Q: The target is an expansin-like protein from Bursaphelenchus: MKVFVLCVLATVVVSDNFTPKLNNPITGGEFTYYDASGSGACGLPLTGCNAAVSASLFTPTSTWGPNAQGVYVLQDPVCEDKCVKIQYNGKTASFPITDKCPGCDANHVDLATKAFTVLEPNTAVGVAKDATITYVDCSSTTVSTC

The starting minibinder is: QYKLSEEQLKLIEEELSKAQQKNNDPKSYLKVFEKLINKFTSSRELQAFMRVFAEKVERRLGKPFTFQ

Computed backbone of the complex, before any changes:
Amino acid sequence: MKVFVLCVLATVVVSDNFTPKLNNPITGGEFTYYDASGSGACGLPLTGCNAAVSASLFTPTSTWGPNAQGVYVLQDPVCEDKCVKIQYNGKTASFPITDKCPGCDANHVDLATKAFTVLEPNTAVGVAKDATITYVDCSSTTVSTC
Amino acid sequence: QYKLSEEQLKLIEEELSKAQQKNNDPKSYLKVFEKLINKFTSSRELQAFMRVFAEKVERRLGKPFTFQ
């Protein structure tokens, strides 16, 4: 007599705004640069090699607390070891997400200036276009050190 | 391109981060603005303070910030 095991798919209610974007390439995206210094929206230091991403990727109900290193940070999935991978003009680089960009939608990333120049050395262009933007776990990519 | 000192930037950063952790809203940041503004007395310092303050608040809020 065979026992039928009913496989109940546990419905994980995605309660955050970032996880649905994970590993989904966005073509025709763009990136800009800014002076990244101090701490950002995640409570983490802005290293000059970081990314600021759309406010729409942050979850408004997220709370503050210690991370695995005991540092007091915003406990939001977008801030938890996440990167943006950018493919542009035959170059690929990934940068840690530590900040929020008020003027960006999910197709637009605002990079620290040194991070921008890894992909586009000419800052005079202002806006680098026709990029493929993919939000990823930092563990799944090679993170740029600028 | 007037730049605030590293000590001035740390002060702004500390106060904004404390306010953000309590209540990430414009009213909380206006209270920080009122607390700090008198520490920036020259015209160049005040202009740099307002520019830096607004930019850091707007990144925390995810929307424009107005001084009211």

A: Every structure and binding outcome here is predicted by computation, and none is measured.

Q: Round 1 makes the mutation Q20E in the binder's first helix. What happens?

A: It is predicted to weaken binding. Q20 hydrogen bonds to the backbone of target A41 and rests against target W64, whereas the E20 variant has no reliable bound structure. Glutamate has nearly the same shape, but it adds a charge and cannot donate a hydrogen bond, which may be what the backbone needs. Q20 stays.

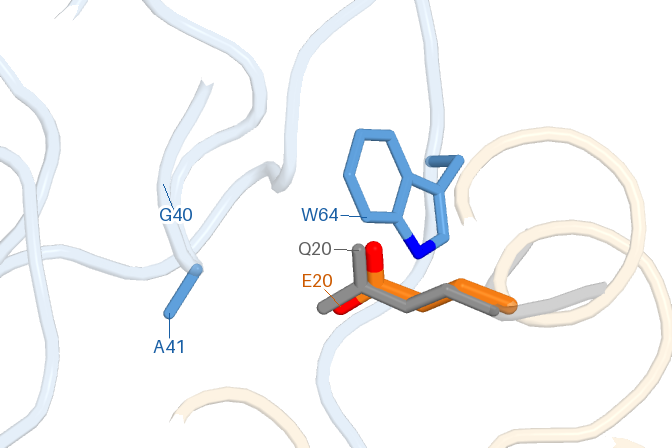
Q20E overlaid on the earlier pose near target G40, A41 and W64, with the old side chain gray, the new one orange and the target blue. The close-ups each come from a single predicted structure, whose polar contacts are dashed; the discussion ignores those that don't recur across predictions.

Q: Round 2 pairs E13Q with Q21H, both in helix 1. How do they fare?

A: The pair scores below the starting design and is dropped. Binder E13 lies against target G38 and hydrogen bonds to the backbone of target S39, while binder Q21 leans on the rings of target W64 and Y72. The variant cannot be placed with confidence. Losing the charge at 13 or putting a rigid ring at 21 could each be responsible.

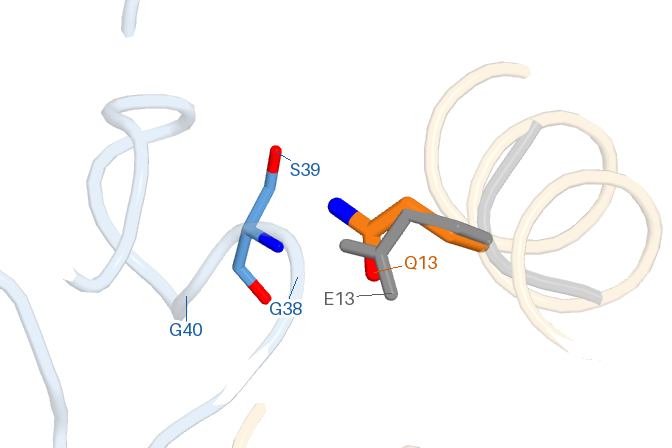
E13Q overlaid on the earlier pose, beside target G38, S39 and G40.

Q: What about Q20E together with R59K in round 3?

A: That combination is predicted to destabilize the complex. R59, in the binder's third helix, sits against target Y34 and D99 and forms a salt bridge with target D110. With both mutations, the binding mode becomes uncertain. Since Q20E is unfavorable by itself, this round says little about the lysine.

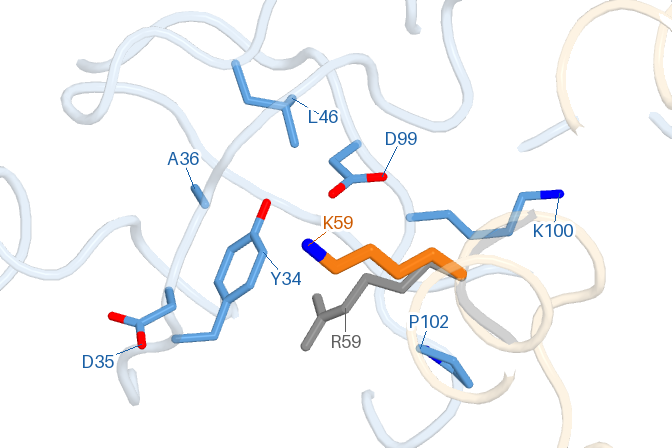
R59K overlaid on the earlier pose, near target Y34, D99, K100 and P102.

Q: Round 4 tries K56H in helix 3. What is the result?

A: It ranks lower than the start. Binder K56 hydrogen bonds to the backbone of target S37, in a loop, and the histidine variant finds no dependable placement. Histidine is shorter and mostly uncharged, so it may be unable to stand in for lysine's amine at the end of a long, flexible chain.

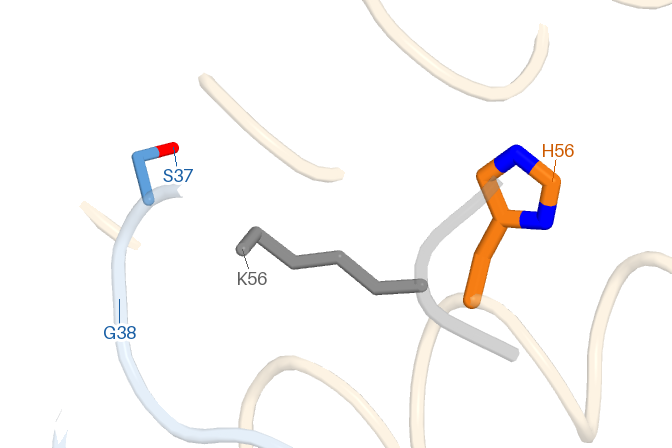
K56H beside target S37 and G38.

Q: And R59K alone, in round 5?

A: It is computed to be unfavorable, and the modelled complex is again uncertain. Lysine preserves the positive charge, so charge alone seems insufficient. Arginine reaches farther and ends in a broad, flat group, which probably lets it meet target D110 while staying against target Y34 and D99.

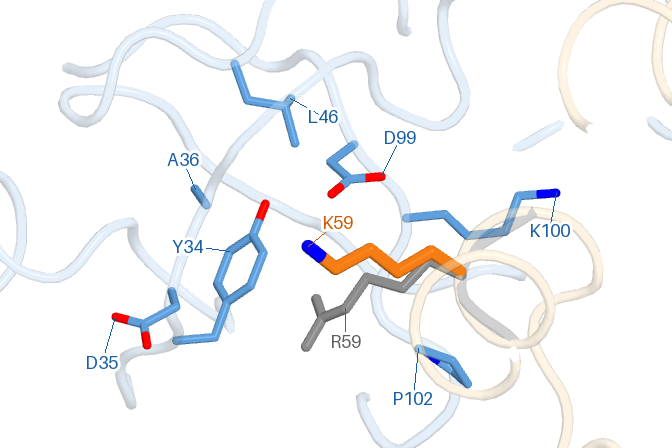
R59K overlaid on the earlier pose, with target Y34, D35, D99 and K100 nearby.

Q: Round 6 puts G62Y in the loop after helix 3. What does that do?

A: The prediction is weaker binding. Binder G62 only grazes target A55, K100 and P102, yet with tyrosine there no clear binding mode emerges. The ring may be too large for the space, or the binder's loop may need a backbone turn that glycine makes most easily.

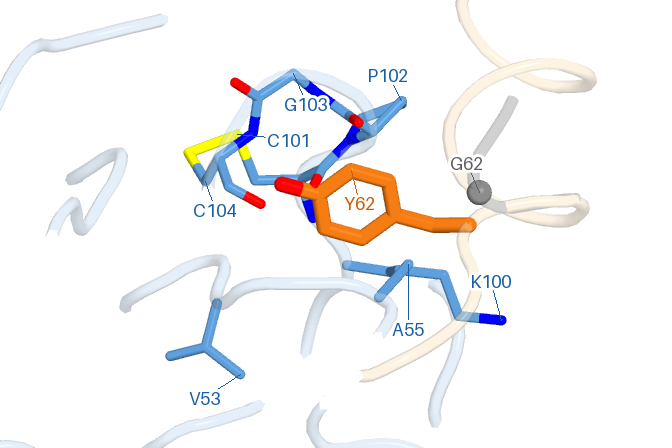
G62Y overlaid on the earlier pose, near target A55, K100, C101 and P102.

Q: How does K63L, in the same loop, compare in round 7?

A: It scores level with the starting design and is not adopted. Lysine and leucine both just brush target P102. Exchanging a charged side chain for a hydrophobic one seems to matter little at this edge of the interface.

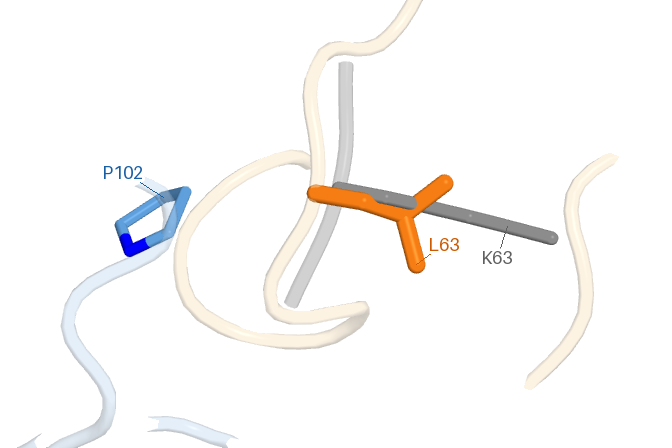
K63L next to target P102.

Q: Round 8 is K56R. Where does it land?

A: Below the start. The bond from binder K56 to the backbone of target S37 gives way to an uncertain arrangement, even though arginine keeps the charge. With histidine also unfavorable, the likely requirement is lysine's particular reach and compact tip.

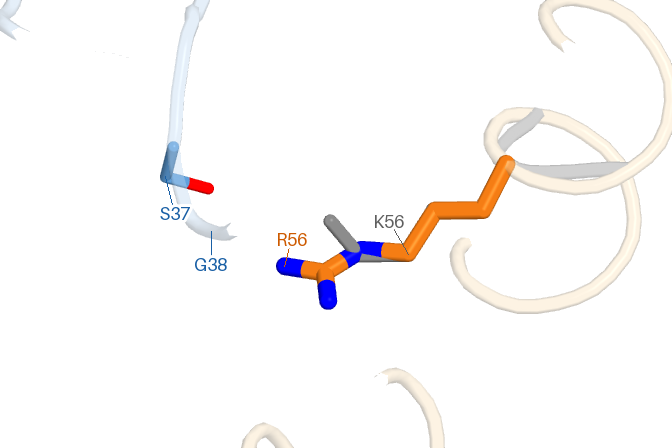
K56R overlaid on the earlier pose, beside target S37 and G38.

Q: Round 9 combines R60N and L61Q at the end of helix 3. What follows?

A: Together they are predicted to destabilize the complex. Binder R60 uses its own backbone to hydrogen bond with target K100, which binder L61 lightly contacts. The variant has no trustworthy bound structure. Asparagine could in principle make the same backbone bond, so the cause may be indirect, such as a less stable helix end, and neither mutation can be singled out.

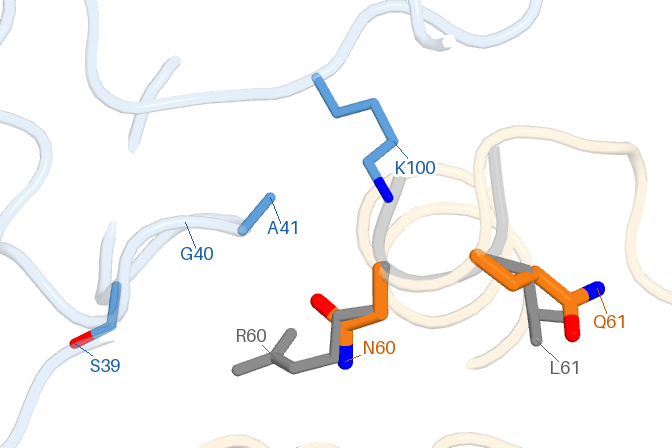
R60N and L61Q overlaid on the earlier pose, near target S39, G40, A41 and K100.

Q: What do E58I and R59V, both in helix 3, do in round 10?

A: They rank lower, and the binder's position on the target is left in doubt. Binder E58 has only a glancing contact with target P102, but valine at 59 cannot form arginine's salt bridge to target D110. That is a plausible cause, though the isoleucine may contribute.

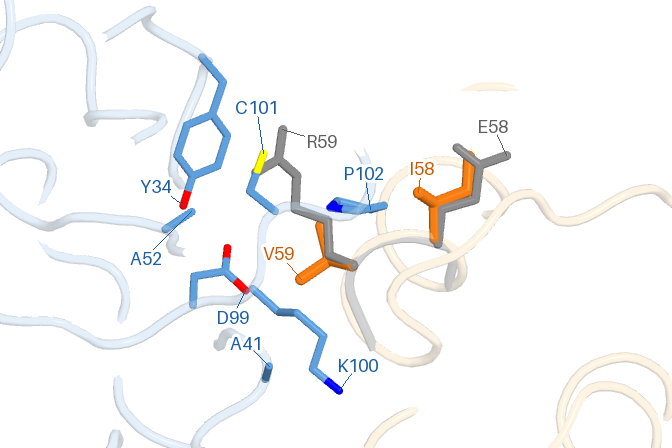
R59V and E58I overlaid on the earlier pose, near target Y34, D99, K100 and P102.

Q: Round 11 makes R44K, early in helix 3. What is predicted?

A: Weaker binding, so the start remains the best design so far. Binder R44 has no lasting contact with the target, yet the lysine variant cannot be reliably placed. The contacts do not explain this result.

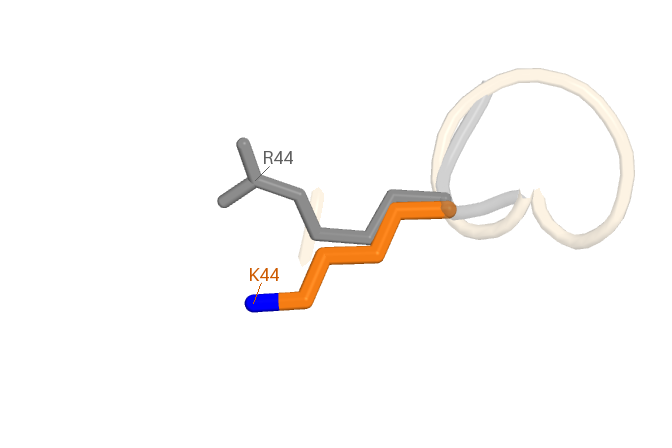
R44K overlaid on the earlier pose, with no target residue close enough to draw.

Q: Round 12 makes Q47M, in the same helix. What is predicted?

A: Stronger binding, and this variant becomes the best design so far. Neither glutamine nor methionine at binder position 47 stays in touch with the target, so the contacts offer no reason. Methionine suits helices and hydrophobic packing, and might steady the binder's own fold. M47 is carried forward.

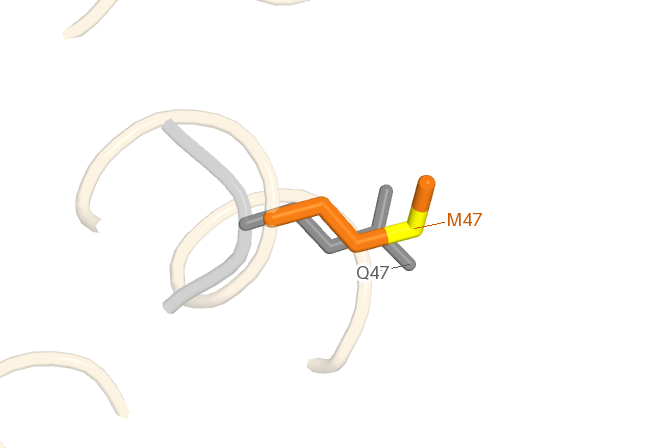
Q47M, with no target residue close enough to draw.

Q: Round 13 applies R59K to the design carrying M47. How does it do?

A: It scores far below the best design so far. Arginine engages target Y34, D99 and D110 as before, and lysine once more leaves the complex poorly defined. The wider gap may simply reflect that a better design has more to lose.

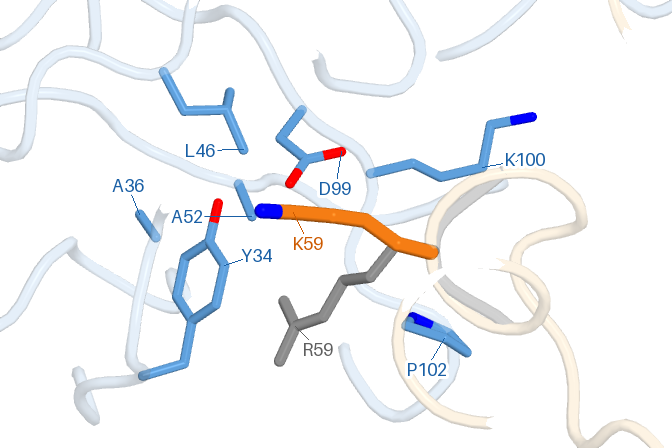
R59K overlaid on the earlier pose, near target Y34, A52, D99 and K100.

Q: And Q20E on that design, in round 14?

A: It is computed to be strongly unfavorable. Glutamine's bond to the backbone of target A41 and its contact with target W64 are replaced by no convincing binding mode. On both backgrounds, this site appears to want a neutral amide over an acid.

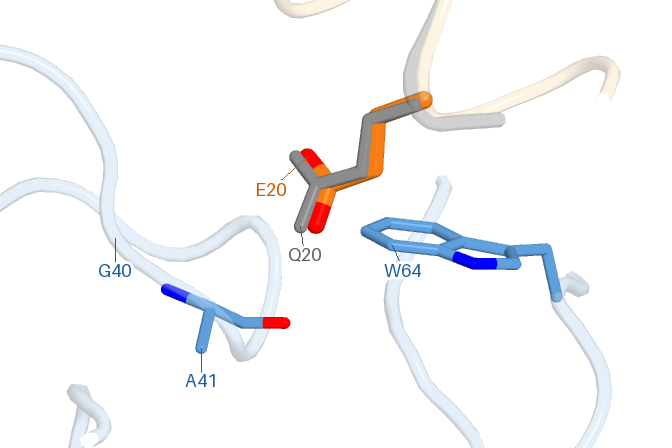
Q20E overlaid on the earlier pose, beside target G40, A41 and W64.

Q: Round 15 takes L61Q by itself. What comes of it?

A: The variant ranks lower, so L61 stays. Glutamine skims target K100 just as leucine does, leaving no visible contact change to explain the drop. Leucine's hydrophobic side chain may help hold the binder together. This mutation could therefore account for part of the result in round 9.

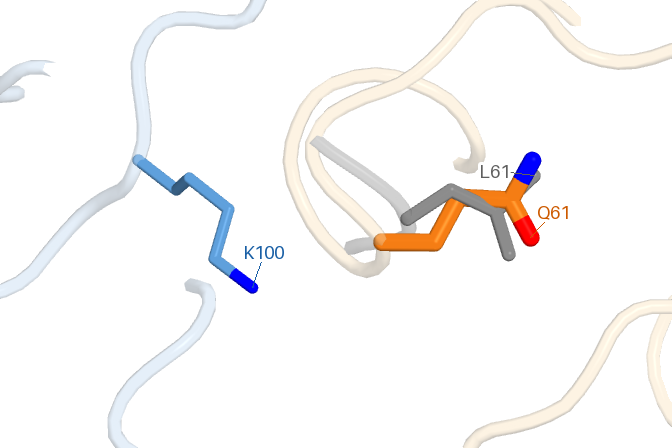
L61Q next to target K100.

Q: Round 16 tries S17F in helix 1. What is the outcome?

A: It is predicted to weaken binding and is set aside. Binder S17 makes faint contact with target S39. Phenylalanine also reaches target G43, W64 and Y72, but all of its contacts remain faint. The rigid ring apparently approaches the aromatic patch without fitting snugly, and it offers no side-chain hydrogen bond to the nearby loop.

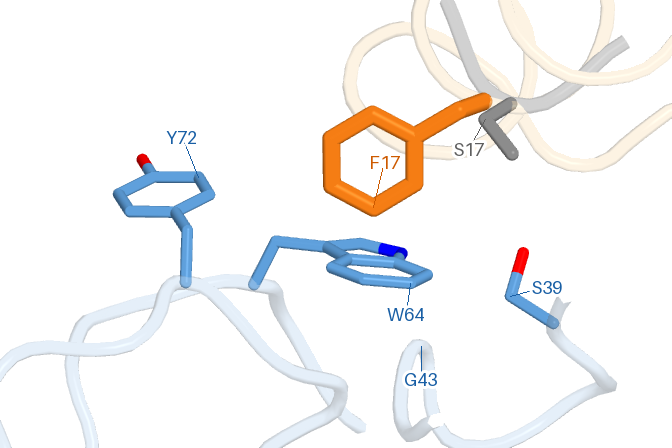
S17F among target S39, G43, W64 and Y72.

Q: Round 17 joins S17K with N38G, which lies in the binder's second helix. What is the outcome?

A: The pair is predicted to stabilize the complex, and both mutations enter the best design so far. Binder K17 lightly touches target G43 as well as S39, while binder position 38 has no persistent target contact before or after. Elsewhere, binder Q20 gains a hydrogen bond to the backbone of target G40, and binder R60 now bonds to the backbone and side chain of target S39. The binder seems to settle more closely against this loop, but the credit cannot be divided between the mutations.

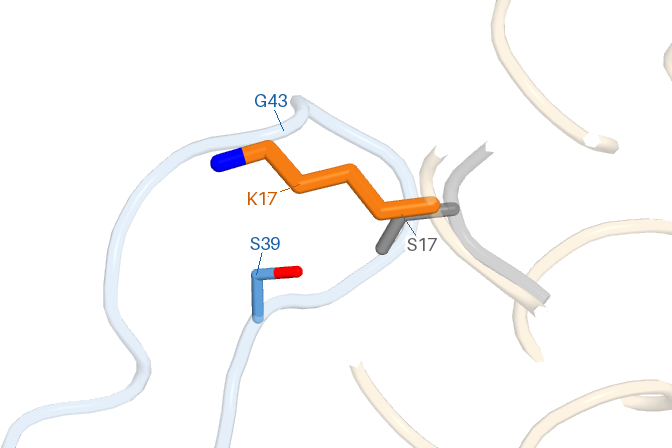
S17K beside target S39 and G43.

Q: What does E55F, in helix 3, do in round 18?

A: It ranks far lower than the best design so far and is discarded. Binder E55 has only marginal contact with target Y34, and with phenylalanine the bound structure becomes unreliable. Such a light contact hardly explains so large a drop. The ring might crowd the spot where binder R59 meets that same tyrosine.

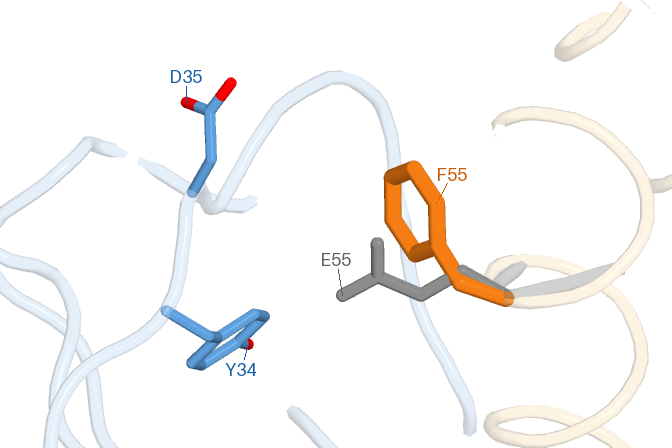
E55F overlaid on the earlier pose, near target Y34 and D35.

Q: Round 19 makes Q21M in helix 1. How does it compare?

A: It scores above the best design so far and is kept. Methionine lies against target W64 and Y72, as glutamine does, and its flexible, nonpolar chain probably suits those rings better. Binder K17 now hydrogen bonds to the backbones of target G43 and Y72, while binder Q20 gives up its bond to target G40. Helix 1 may shift a little as the methionine settles in.

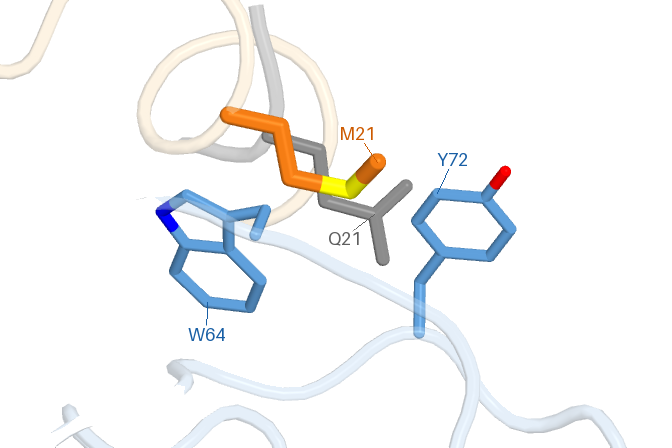
Q21M against target W64 and Y72.

Q: Which design is best overall?

A: The one from round 19, carrying S17K, Q21M, N38G and Q47M. It ranks far higher than the start, and its predicted interface is confident.

Its sequence is: QYKLSEEQLKLIEEELKKAQMKNNDPKSYLKVFEKLIGKFTSSRELMAFMRVFAEKVERRLGKPFTFQ

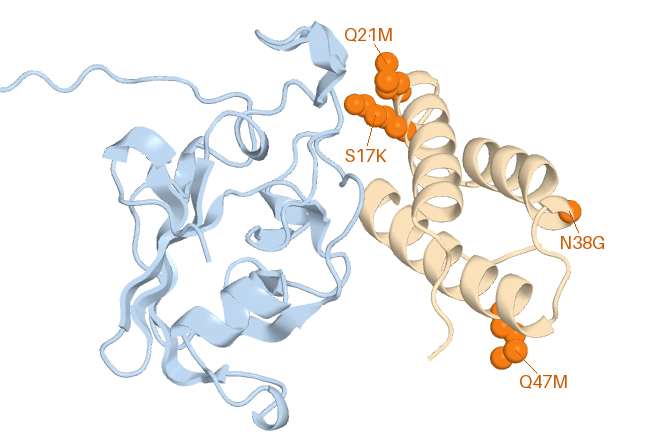
The whole final complex, with the target pale blue, the binder pale orange and the side chains that differ from the start as orange spheres.

Q: What does this target want from a binder?

A: The predictions favor hydrogen bonds to the target's exposed backbone, nonpolar contact with its aromatic patch and a well-placed arginine. In binder helix 1, E13 meets target G38 and S39, and K17 reaches the backbones of target G43 and Y72, although neither residue's contribution is isolated. Position 20 favors neutral glutamine, bonding to target A41 beside W64, and position 21 favors methionine against target W64 and Y72.

In binder helix 3, position 56 favors lysine for the backbone of target S37. Position 59 favors arginine, which lies against target Y34, D99 and P102 and pairs with D110. Binder R60 ties in target S39 and K100. Among the binder's supporting positions, the predictions prefer R44, M47 and L61, while 63 accepts lysine or leucine.

They disfavor an acid at binder position 20, histidine or arginine at 56, and aromatic rings at 17, 55 and 62. Even a swap that preserves charge, such as lysine for arginine at 59, is predicted to weaken binding, so reach and shape appear to matter alongside charge.